# Mutating a minibinder against a Weeksellaceae SPOR domain-containing protein

The target is a SPOR domain-containing protein from Weeksellaceae.

Target sequence: MKKTEKSDYTASSNTTNSNKNLSNAEICRKNPRILGYKIQLVIVKSKAEADEVAQYFRRRFPYIKVQLDASLRPNYKVLAGSYFTKEAAASDLRNIRGYFKSAIPVKYMIFCTDAL

Starting binder sequence: QSELEELIENFRRFVRKKGLKKAEEALDVFEEYVRDAGFSEEVLEAVEHQLDFFIDKNSEEYKVFKEFLKKARKLQ

Predicted starting complex, target first:
């Protein structure tokens, strides 16, 4: 019977990925708010428009949370999901772009547990 | 001051002089996208898709903002 335990090591190629990985749950216990990512769907001029977009989005993606954010300008950003990294958002972003071709990932302070 | 900032300032002056309010609003959206995600082809495409969704393609505002986006794209 052949042992492949040494050939299963990826330590030299993955020292940046696996050596000190805290679980995401451990990260969130220590850091309830983190700088992560959300998917920005659109930027609209009024709350009424933002509410319509959010309702449309919820019908298509009921398992992805939507949030409104008012900024200095434009008036309202409609944001979807919470992700630790851009790569974590990639699958949802592809699906969302089927309905919102303007969708892009943006850095955003998120509730850490929302990204679990 | 960057070439993009100059292009934005010149376009804002132009659309204000012409009274093209929706084009100025589109410019504000563009600036916010750039602030949030950086200046890139991805952002230019995102803004263009939003423009196509919210502004009448036959309007003067649509035409002048599309010209602005073409100029911005050349700065990359």
């Amino acid at each position: 019977m052949k042992k492949t335990e040494k050939s299963d090591y990826t330590a030299s190629s993955n020292t940046t990925n696996s050596n000190k990985n805290l679980s995401n749950a451990e990260i969130c216990r220590k850091n309830p708010r983190i700088l992560g990512y959300k998917i920005q769907l659109v930027i609209v001029k009024s709350k009424a428009e933002a509410d319509e977009v959010a309702q449309y989005f919820r019908r298509r993606f009921p398992y992805i949370k939507v949030q409104l954010d008012a900024s200095l300008r434009p008036n309202y950003k409609v944001l979807a999901g919470s992700y630790f990294t851009k790569e974590a958002a990639a699958s949802d972003l592809r699906n969302i772009r089927g309905y919102f071709k303007s969708a892009i990932p943006v850095k955003y302070m998120i509730f850490c547990t929302d990204a679990l | 001051q960057s070439e993009l900032e100059e292009l934005i300032e010149n376009f804002r002056r132009f659309v204000r002089k012409k009274g093209l309010k929706k084009a100025e609003e589109a410019l504000d959206v563009f600036e916010e996208y750039v602030r949030d995600a950086g200046f890139s082809e991805e952002v230019l495409e995102a803004v263009e898709h939003q423009l196509d969704f919210f502004i009448d393609k036959n309007s003067e505002e649509y035409k002048v903002f599309k010209e602005f986006l073409k100029k911005a794209r050349k700065l990359q």

All structures and binding effects described here are computed predictions rather than measurements.

## Mutant 1

How does the starting binder, the first incumbent, respond to R12Y with A37L?

Prediction: The mutant scores far below it and has no reliable pose. Binder Arg12 makes no steady target contact, while Ala37 grazes target Ile104, Pro105 and Val106. Leucine may crowd that strand, though the pair does not isolate a cause.

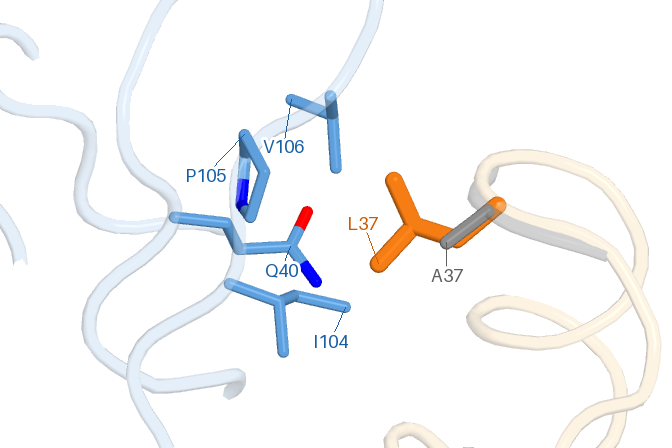
A37L overlaid on the earlier pose near target Ile104, Pro105 and Val106, with the old side chain gray, the new one orange and target residues blue. Dashes in these pictures mark polar contacts in a single prediction; the text goes by what most predictions agree on, which may be fewer bonds.

## Mutant 2

What does Y33F do in the binder's second helix?

Prediction: The ranking is essentially unchanged, and the incumbent stays. Both rings pack against target Ile43 and Ile104, suggesting that the tyrosine hydroxyl adds little to this hydrophobic contact.

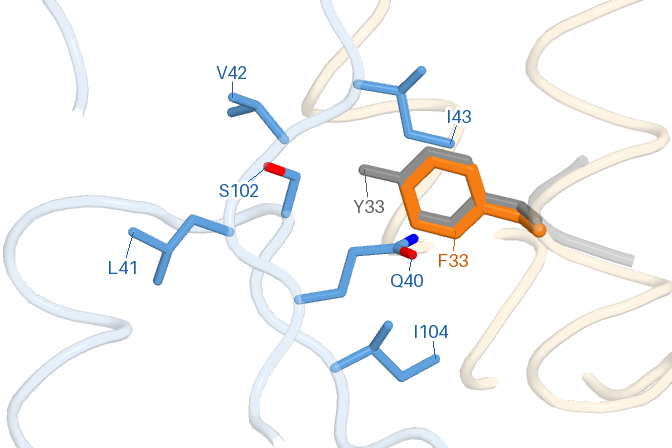
Y33F beside target Ile43 and Ile104.

## Mutant 3

What if Y33F is combined with E42D in the third helix?

Prediction: The pair ranks lower than the incumbent. Binder Phe33 keeps the ring's contacts, and Asp42, like Glu42, forms a salt bridge with target Arg97 and touches Ile104. Since Y33F alone is neutral, the shorter acid is the likely cause, although its partners are unchanged.

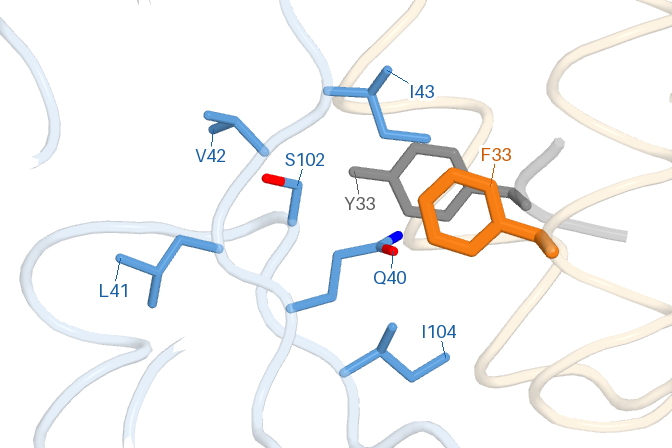
Y33F in the double mutant, near target Ile43 and Ile104.

## Mutant 4

How do Y33H and D36W fare together?

Prediction: The predicted effect is strongly negative, with no dependable pose. Histidine puts a more polar ring where binder Tyr33 meets target Ile43 and Ile104. Tryptophan removes the charge with which binder Asp36 pairs with target Lys77, and adds bulk beside Val106. Either could be responsible.

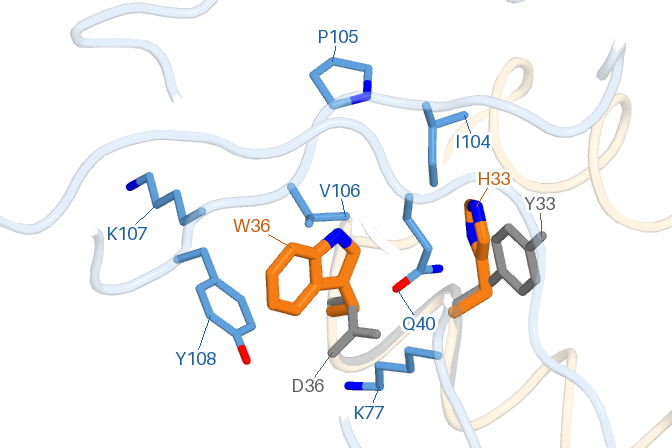
D36W and Y33H overlaid on the earlier pose near target Lys77, Ile104 and Val106.

## Mutant 5

What follows from D28S with A46G?

Prediction: This mutant ranks far lower and cannot be placed confidently. In the incumbent, binder Asp28 rests against target Arg73, and Ala46 against Ser102 and Ile104. Glycine removes a packing methyl group and tends to destabilize helices, but losing the acid may also matter.

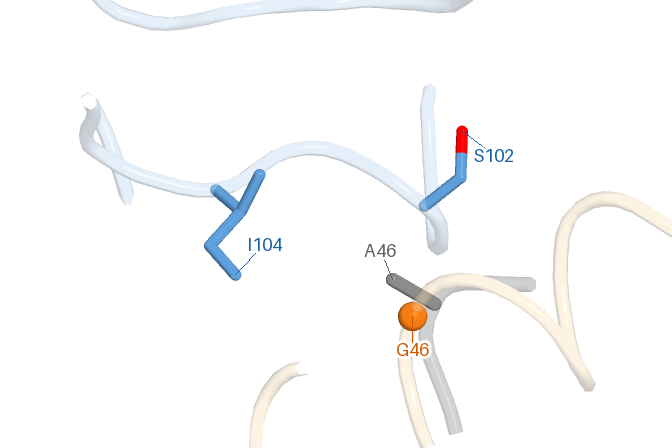
A46G beside target Ser102 and Ile104.

## Mutant 6

What is the effect of H49S with Q50L in the third helix?

Prediction: The pair is expected to hurt binding. Binder His49 packs against target Lys101 and Ser102, which serine hardly reaches. Binder Leu50 keeps contact with target Val42 and touches Ser102, but loses Gln50's packing on Ile43 and its hydrogen bond to that residue's backbone. Both losses are plausible causes.

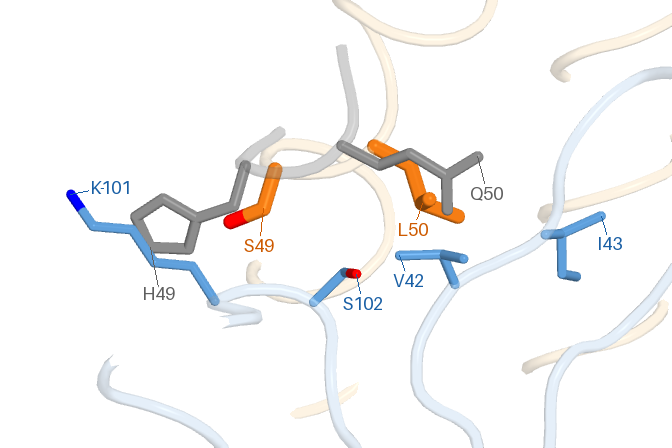
Q50L and H49S near target Val42, Ile43, Lys101 and Ser102.

## Mutant 7

Where does E42I with A46K rank?

Prediction: It scores far below the incumbent, without a trustworthy pose. Isoleucine cannot reproduce binder Glu42's salt bridge to target Arg97. Lysine puts a long, charged chain where binder Ala46 meets target Ser102 and Ile104. Their effects cannot be separated here.

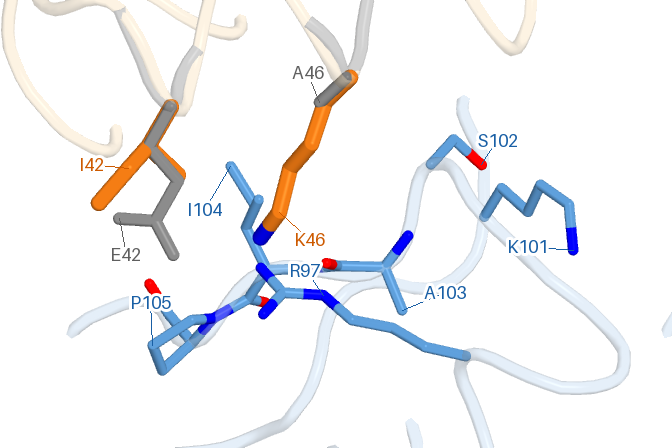
E42I and A46K overlaid on the earlier pose near target Arg97, Ser102 and Ile104.

## Mutant 8

What does E31W do in the second helix?

Prediction: The mutant ranks about level with the incumbent, which stays. Neither binder Glu31 nor Trp31 contacts the target steadily, which probably explains the tolerance. Binder Ala37 gains packing against target Ile104 without a clear benefit.

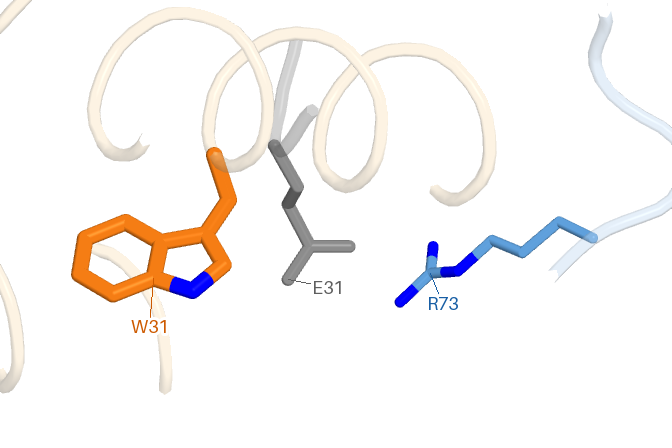
E31W with target Arg73.

## Mutant 9

What happens with A46Y alone?

Prediction: It is expected to hurt binding greatly, and no reliable pose emerges. Binder Ala46 lies against target Ser102 and Ile104, apparently with too little room for an aromatic ring.

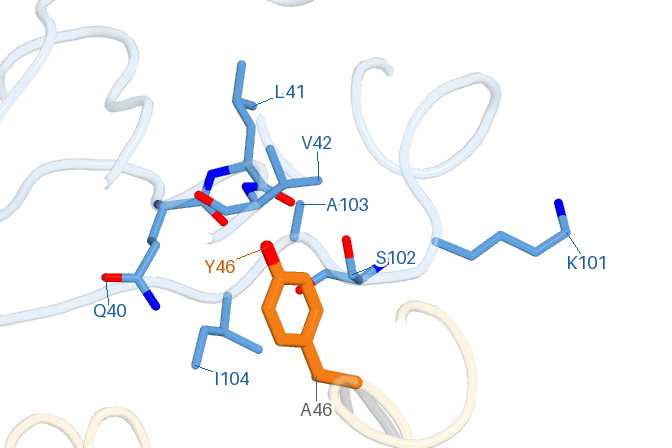
A46Y overlaid on the earlier pose near target Ser102 and Ile104.

## Mutant 10

How does F53R with D56G compare?

Prediction: The mutant scores far above the incumbent and replaces it. Binder Phe53 has no steady target contact, whereas Arg53 forms a salt bridge with target Glu49. Binder loop position 56 makes no steady contact before or after, and Gln50 loses its packing on target Val42. The new charge pair is a plausible explanation, but glycine's flexibility may contribute.

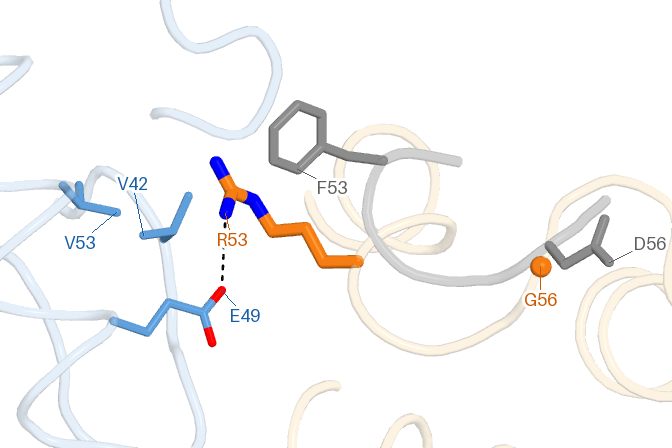
F53R and D56G, with the old binder overlaid on the new pose, near target Val42, Glu49 and Val53.

## Mutant 11

With Arg53 and Gly56 in the binder, what does V43T do?

Prediction: The predicted effect is positive, and this becomes the incumbent. Binder Val43 packs against target Ile104, while the similarly sized but more polar threonine only brushes it. Elsewhere, binder Ala37 gains packing on target Ile104, and Phe54 on Val44. A small reseating of the helices may explain the gain.

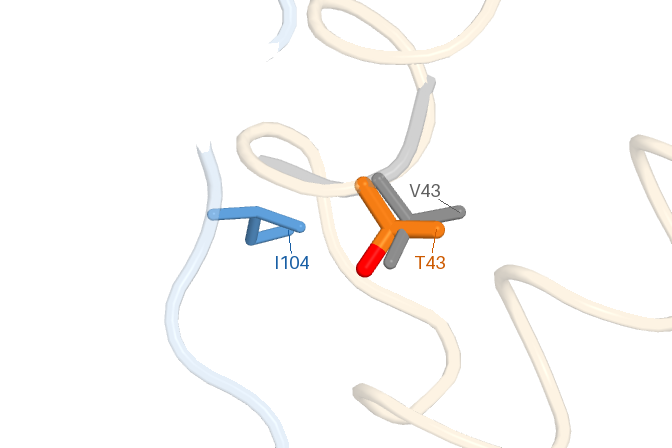
V43T beside target Ile104.

## Mutant 12

How does E42Y affect the new incumbent?

Prediction: The mutant ranks far lower. Binder Tyr42 hydrogen-bonds to target Arg97 and packs against Arg97, Ile104 and Pro105, but Glu42's salt bridge is gone. The broader contact apparently cannot make up for the missing charge.

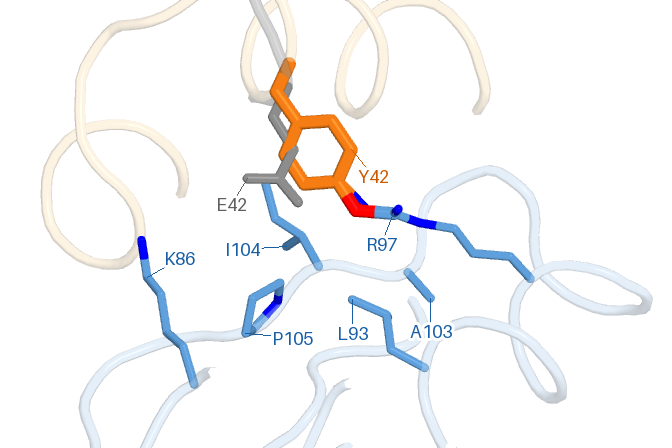
E42Y near target Arg97, Ile104 and Pro105.

## Mutant 13

What does E25S do in the second helix?

Prediction: It scores below the incumbent. Neither binder Glu25 nor Ser25 touches the target steadily, so contacts do not explain the result. Serine's weaker helix preference or the lost charge might.

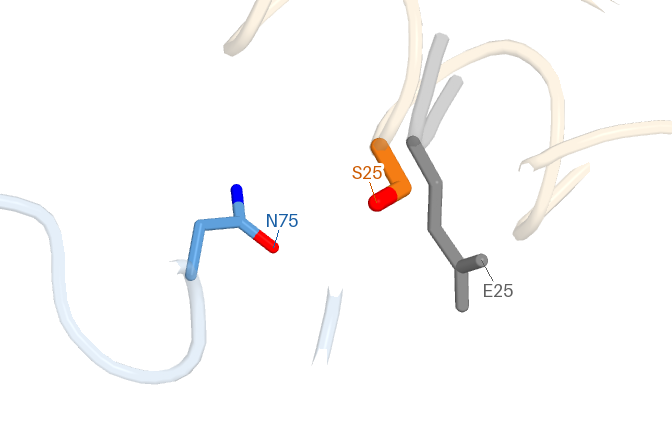
E25S with target Asn75.

## Mutant 14

What is the effect of A37L on its own?

Prediction: The predicted effect is strongly negative, and the pose becomes uncertain. Binder Ala37 packs against target Ile104 in the incumbent, and leucine probably overfills that space. This mutation could therefore also account for mutant 1, although the background differs.

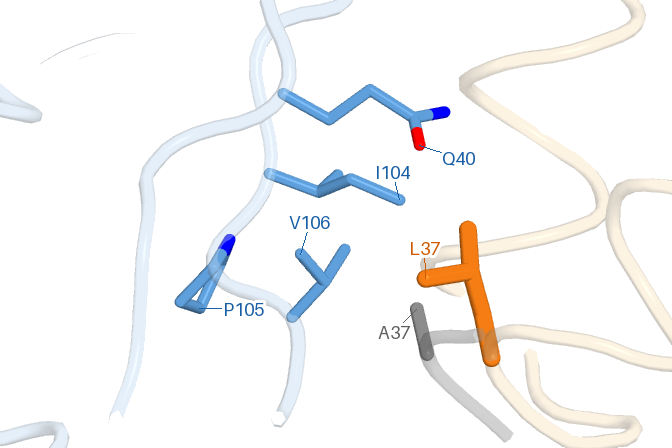
A37L near target Gln40, Ile104, Pro105 and Val106.

## Mutant 15

What if E42Y is paired with A46N?

Prediction: The pair scores far below the incumbent and has no dependable pose. Binder Glu42's bridge to target Arg97 is removed, and a larger, polar group replaces Ala46 against target Ser102 and Ile104. E42Y alone is already costly but retains a pose, suggesting that asparagine adds further disruption.

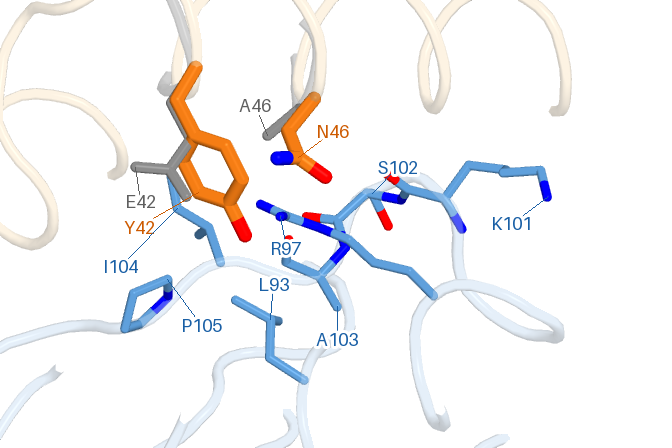
E42Y and A46N overlaid on the earlier pose near target Arg97, Ser102 and Ile104.

## Mutant 16

How does E32G fare in the second helix?

Prediction: It is expected to hurt binding considerably. Binder Glu32 packs against target Leu72 and Lys77 and forms a salt bridge with the lysine; glycine keeps none of this. Binder Phe54 also loses contact with target Val44. The missing side chain and a less stable helix could both contribute.

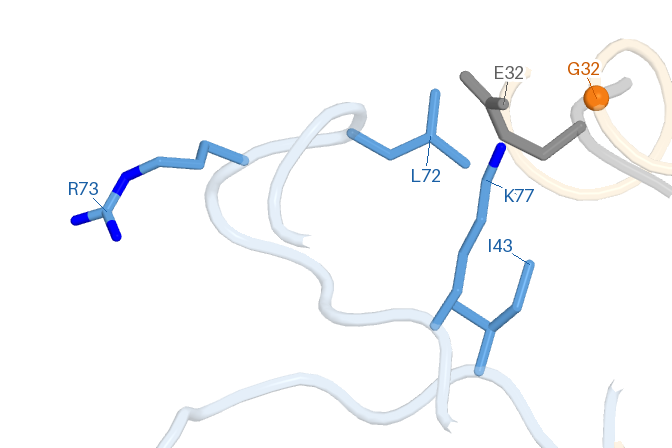
E32G near target Leu72 and Lys77.

## Mutant 17

What does Q50N do in the third helix?

Prediction: The mutant ranks higher and becomes the incumbent. Binder Asn50 keeps the hydrogen bond to the backbone of target Ile43 while giving up Gln50's packing on Val42 and Ser102. The shorter amide may make that bond with less strain, though the contacts alone do not explain the gain.

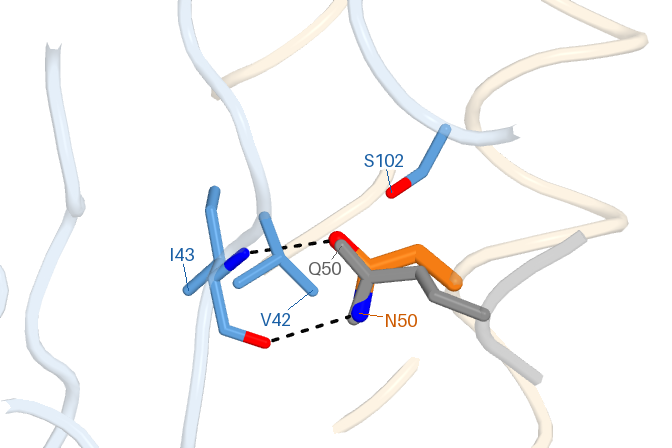
Q50N near target Val42, Ile43 and Ser102.

## Mutant 18

What is the effect of E32D?

Prediction: It scores far below the incumbent. Binder Asp32 retains the salt bridge to target Lys77 and the contact with Leu72, but loses Glu32's packing against the lysine. Binder His49 also loses contact with target Lys101. Together with E32G, this suggests that reach matters here and charge alone is insufficient.

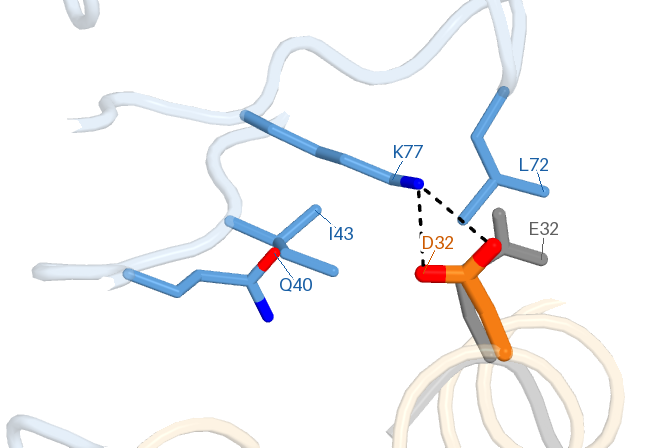
E32D near target Leu72 and Lys77.

## The final design

Mutant 17 is the best overall, carrying V43T, Q50N, F53R and D56G. It ranks far above the starting binder, and its predicted interface is confident.

Final binder sequence: QSELEELIENFRRFVRKKGLKKAEEALDVFEEYVRDAGFSEETLEAVEHNLDRFIGKNSEEYKVFKEFLKKARKLQ

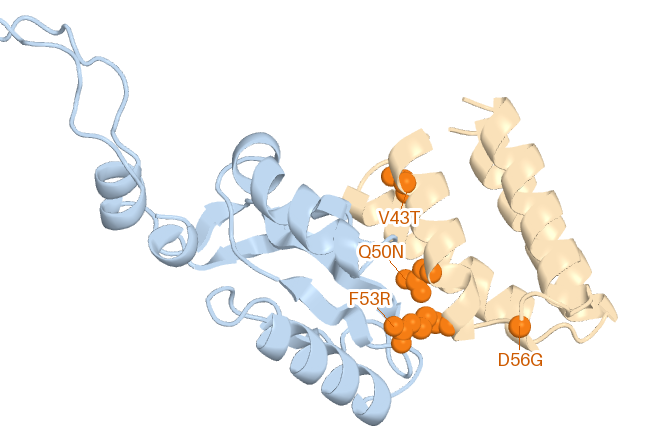
The final complex, with the target pale blue, the binder pale orange and side chains that differ from the start as orange spheres.

## What this target wants

The predictions favor a binder whose second and third helices cover target Ile43 and Ile104. An aromatic ring at binder position 33, tyrosine or phenylalanine, meets both, while Val29 and Phe54 add packing around target Ile43. Alanine is favored at binder positions 37 and 46, close against target Ile104, and threonine is preferred to valine at 43.

Around this patch, the models favor matched charges: binder Glu32 and Asp36 with target Lys77, binder Glu42 with target Arg97, and binder Arg53 with target Glu49. Binder Asn50 supplies a hydrogen bond to the target's Ile43 backbone, and His49 rests against target Lys101 and Ser102. The individual contributions of binder Asp36, His49, Arg53 and Gly56 remain uncertain, since each was changed only as part of a pair.

The predictions argue against bulk at binder positions 37 and 46, against shortening or neutralizing Glu32 or Glu42, and against serine at 25, even though that position makes no steady contact with the target.